# Nanobody variants against a Brachybacterium multidrug ABC transporter ATPase

The starting design is a nanobody that sits against a helix and neighbouring loops of its target, a multidrug ABC transporter ATPase from Brachybacterium. Every structure and effect on binding described here is computed, not measured.

Target: MSPRSQPADPVTGSDPPAVQFDGIGVVRDEAVLLLEATGSVDSGGILAVTGPNGAGKTTLLCTVAGILEPTSGQVRVNGRVPDDRDRAFRRSLAALIGPPQTARDLTIAEHLQFIAATWGARAGQAREKAGELLAELDIAQLGSRYPHELSSGQTQLASIALTLARPFDVLVLDEPEQRLDPDRLGLVIAALQRRTHEGAALMIASHSPRLVDELATDVLEIDW

Starting design: EVQLLESGGGEVQPGGSLRLSCAASGFTISGNLMSWYRQAPGKQREWVSVIVYNDVAFYAESVKGRFTISRDNAKNTLYLQMSSLRAEDTAVYYCAKLKYYDETSFNESFYYWGQGTLVTVKP

Numbering is sequential along each chain, not by antibody convention. The binder's Leu33, Val50, Val52, Phe58 and Phe106 gather around target Phe114. In CDR3, Asp102 and Glu103 form salt bridges with target Arg90, while framework Lys64 pairs with target Glu110. Each variant is compared with the working design, the best so far.

1. The replacement under evaluation is Phe58 to Arg, and the predicted result is a far looser binder than the start. In CDR2, Phe58 lies against target Glu110, Gln113 and Phe114. With arginine, the binder cannot be placed reliably, suggesting that a flexible, charged chain is a poor substitute for the ring.

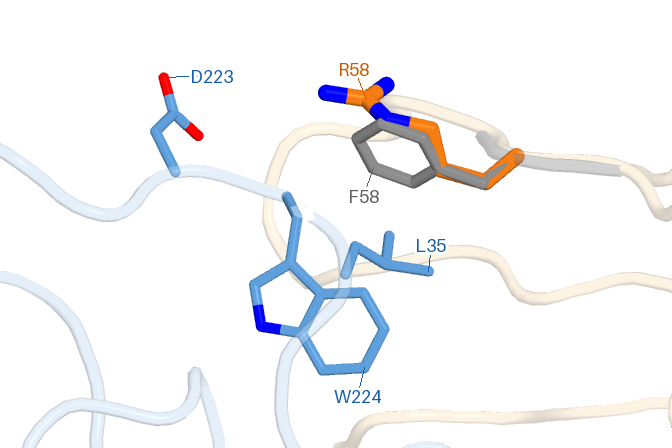
Phe58 (gray) to Arg (orange), with the old binder laid onto the new pose and target Leu35, Asp223 and Trp224 in blue. Dashes in these pictures mark polar contacts in a single prediction; the description keeps to bonds found in a majority of the models.

2. As for Glu103 to Met, the binder is expected to end up binding worse. Methionine touches target Phe114 and Thr118 but gives up glutamate's salt bridges to target Arg90 and Arg166. Nonpolar contact apparently does not repay the lost charge pairing.

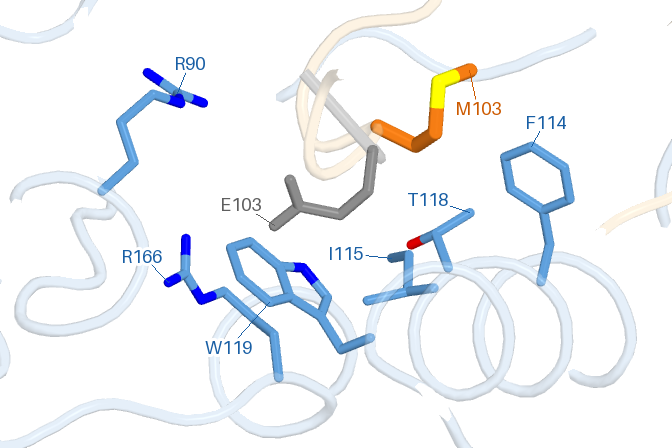
Glu103 to Met, with target Arg90, Phe114, Thr118 and Arg166.

3. Due to the replacement of Tyr101 with Pro, the modelled interaction is reinforced, and this becomes the working design. Tyrosine touches target Arg87, Thr118 and Trp119 and hydrogen-bonds to Arg90 and Thr118; proline keeps only the Arg87 contact. Binder Phe58 also reaches target Leu106. The contacts hardly explain the gain, though proline may favor a useful CDR3 shape.

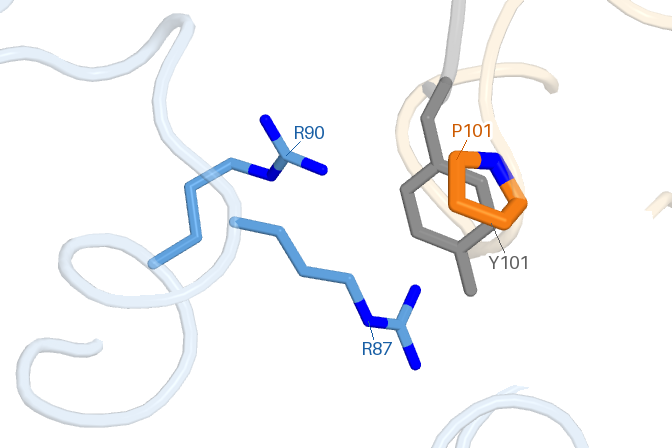
Tyr101 to Pro, with the old binder laid onto the new pose beside target Arg87 and Arg90.

4. The sequence containing Phe110 to Ser is predicted to bind far more loosely. Neither residue at this binder position makes steady contact with the target, yet other CDR3 contacts shift: Pro101 leaves target Arg87 and Glu103 leaves target Ile115. The ring may support the loop from within the nanobody.

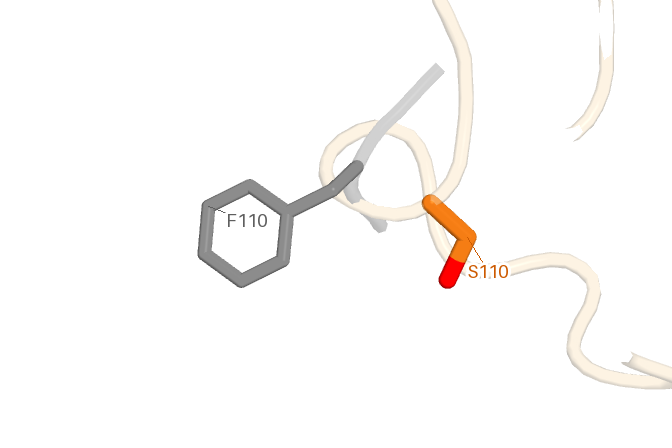
Phe110 to Ser, with the old binder laid onto the new pose and no target residue close enough to draw.

5. Here it is Gly31 to Asp that is evaluated, and the result is a tighter predicted binder, which becomes the working design. This CDR1 position has no steady target contact before or after, and binder Phe58 loses its contact with target Leu106. The contacts leave the improvement unexplained.

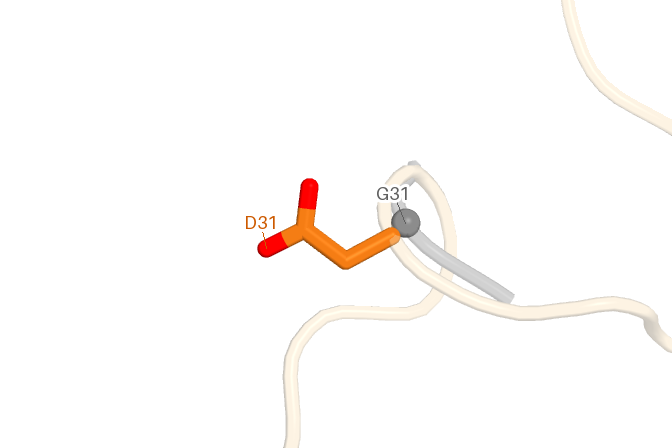
Gly31 to Asp, with no target residue close enough to draw.

6. As for Thr104 to Pro, computed binding ends up far worse. Threonine only grazes target Arg90, whereas proline rests on target Phe114, Ile115 and Thr118. However, binder Val52, Pro101 and Glu103 lose contact with target Thr118, Arg87 and Ile115, respectively. Proline's constrained backbone may distort CDR3 here, outweighing the local packing.

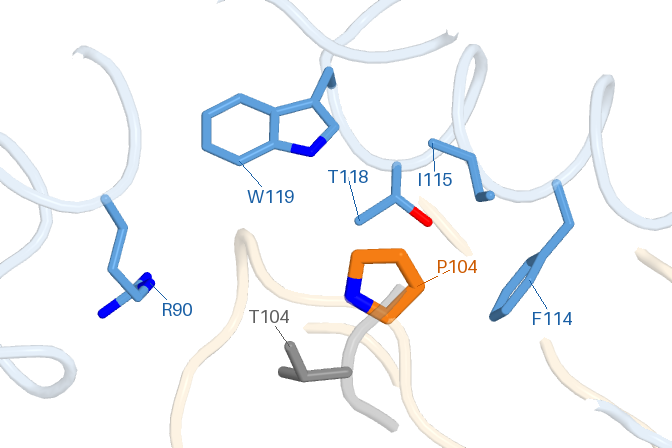
Thr104 to Pro, with target Arg90, Phe114, Ile115 and Thr118.

7. With Leu33 to Asn, the predicted interaction is reinforced, and the replacement joins the working design. In CDR1, leucine's packing against target Phe114 and Thr118 gives way to a hydrogen bond to Thr118. Binder Tyr53 gains a hydrogen bond to that threonine's backbone, although binder Asn54 loses its bond to target Gly120. A small amide plausibly suits the polar threonine better than a hydrocarbon does.

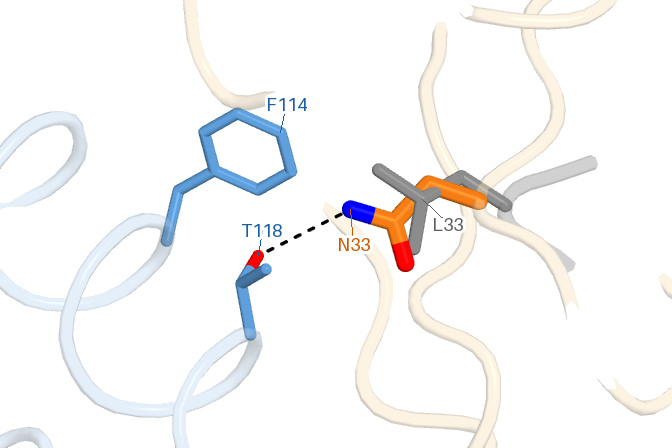
Leu33 to Asn, with target Phe114 and Thr118.

8. The sequence containing Phe58 to Trp is modelled as binding far more loosely. Both rings touch target Leu106, Glu110, Gln113 and Phe114. The losses lie elsewhere: the working design's hydrogen bonds from Tyr53 and Asn54 to the target backbone at Gly120 and Ala121, and its salt bridge from Lys99 to target Asp84. The larger ring may nudge the binder out of position.

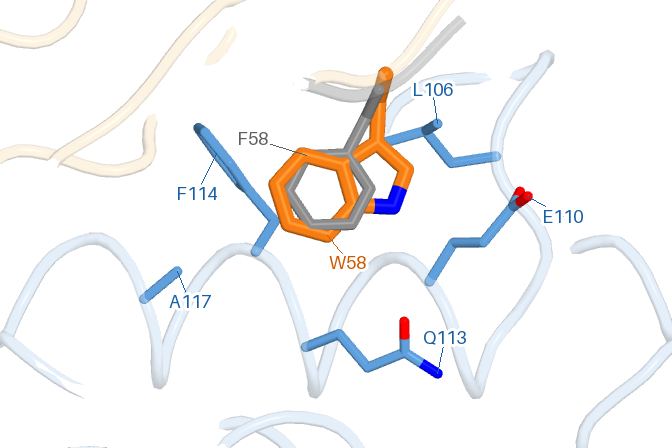
Phe58 to Trp, with target Leu106, Glu110, Gln113 and Phe114.

9. The replacement evaluated is Tyr100 to His, and the variant is predicted to bind about as tightly as the working design, which stays unchanged. Tyrosine lies against target Asp84, Arg85 and Arg90. Histidine keeps the Arg90 contact and hydrogen-bonds to the Asp84 backbone, which may offset its reduced packing.

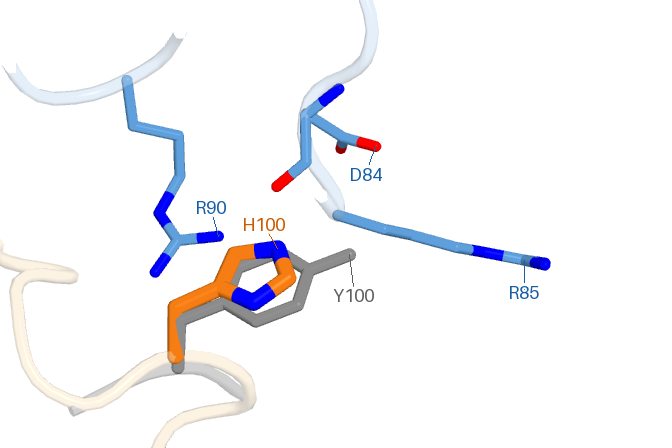
Tyr100 to His, with target Asp84, Arg85 and Arg90.

10. As for Phe58 to His, the binder is expected to bind far worse. Phenylalanine's seat against target Leu106, Glu110, Gln113 and Phe114 gives way to an uncertain pose, so new contacts cannot be assigned. Histidine is probably too small or too polar for this site, despite being aromatic.

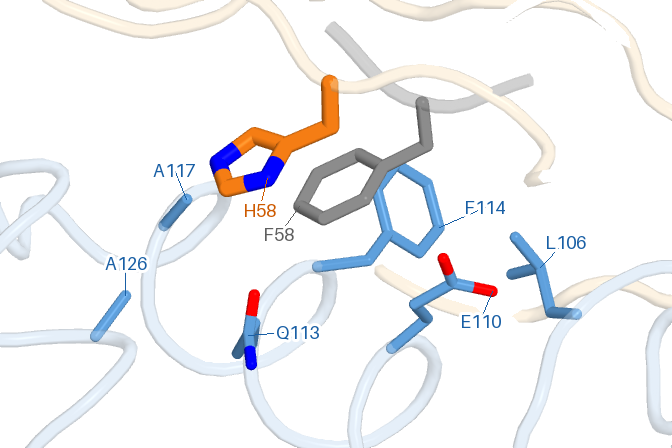
Phe58 to His, with target Leu106, Glu110, Gln113 and Phe114.

11. Due to the replacement of Tyr100 with Asp, the computed interaction is undermined. Aspartate still touches target Arg90 but loses Asp84 and Arg85, and the salt bridge from binder Lys99 to target Asp84 disappears. Repulsion between the two aspartates is a likely cause, since histidine is tolerated here.

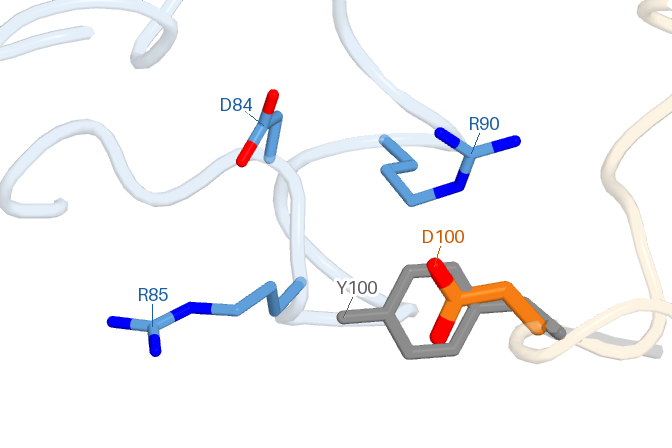
Tyr100 to Asp, with target Asp84, Arg85 and Arg90.

12. The sequence containing Phe106 to Leu is predicted to hold the target far more loosely. This CDR3 phenylalanine nestles among target Thr102, Ala103, Leu106, His111 and Phe114, and its backbone hydrogen-bonds to that of target Gln101. Leucine retains only Ala103, Leu106 and Phe114. Hydrophobicity alone seems insufficient without the ring's reach and flat shape.

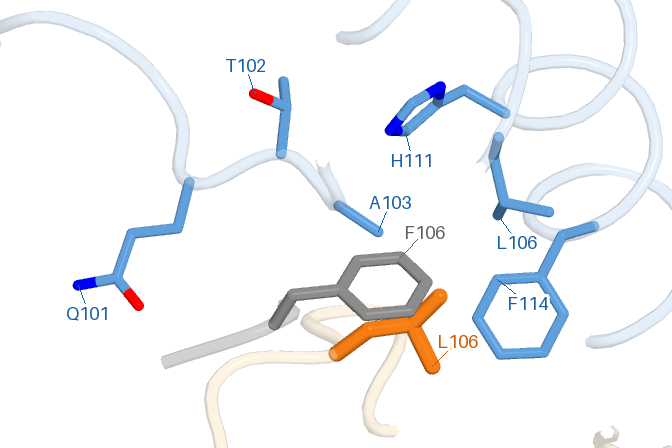
Phe106 to Leu, with target Gln101, Thr102, Ala103, Leu106, His111 and Phe114.

13. Here it is Tyr100 to Lys that is evaluated, and predicted binding is about as tight as before, so the working design keeps tyrosine. Lysine loses target Arg85 but adds a salt bridge and a hydrogen bond to target Asp84. Binder Lys99 loses its own bridge to that residue, and the new positive charge sits near target Arg90, so gains and costs probably cancel.

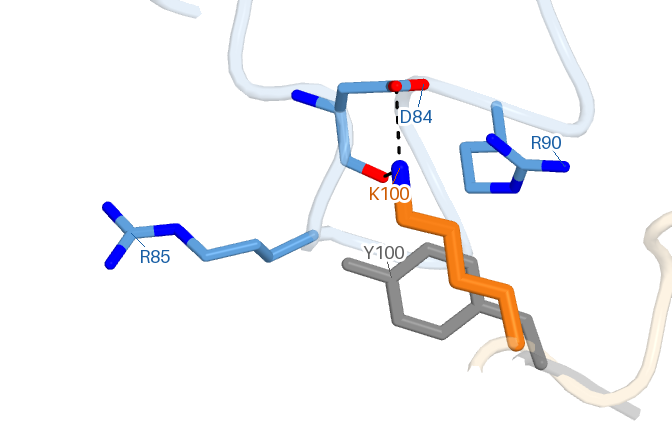
Tyr100 to Lys, with target Asp84, Arg85 and Arg90.

14. As for Lys99 to Glu, modelled binding ends up far worse. Lysine pairs with target Asp84, whereas glutamate finds no steady partner, and binder Asn33 loses its hydrogen bond to target Thr118. Reversing the charge probably turns attraction into repulsion and unsettles the wider interface.

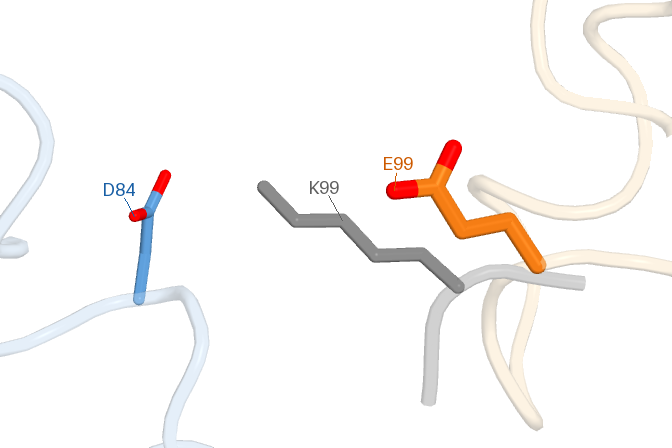
Lys99 to Glu, with target Asp84.

The best design carries Gly31 to Asp, Leu33 to Asn and Tyr101 to Pro. It is predicted to bind far better than the start, with a confidently modelled interface.

Final design: EVQLLESGGGEVQPGGSLRLSCAASGFTISDNNMSWYRQAPGKQREWVSVIVYNDVAFYAESVKGRFTISRDNAKNTLYLQMSSLRAEDTAVYYCAKLKYPDETSFNESFYYWGQGTLVTVKP

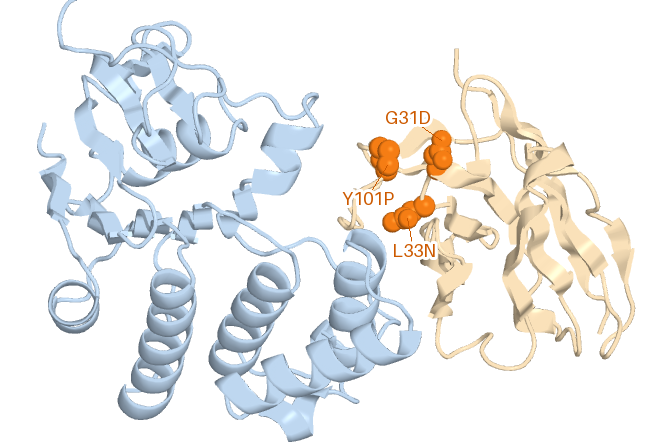
The whole final complex, with the target pale blue, the binder pale orange and side chains that differ from the start as orange spheres.

Against this target, the predictions favor phenylalanine at binder positions 58 and 106, both against target Leu106 and Phe114, and a small hydrogen-bonding side chain at 33 facing target Thr118. They also favor complementary charges: lysine at 99 for target Asp84 and, at least in the starting pose, glutamate at 103 for the target's arginines. Pro101, Asp31 and Phe110 are preferred in the binder for reasons that direct contacts do not settle, while position 100 accepts tyrosine, histidine or lysine. The replacements to avoid, by these predictions, are acids at 99 or 100, proline at 104, leucine at 106, serine at 110, and a charged, more polar or bulkier side chain at 58.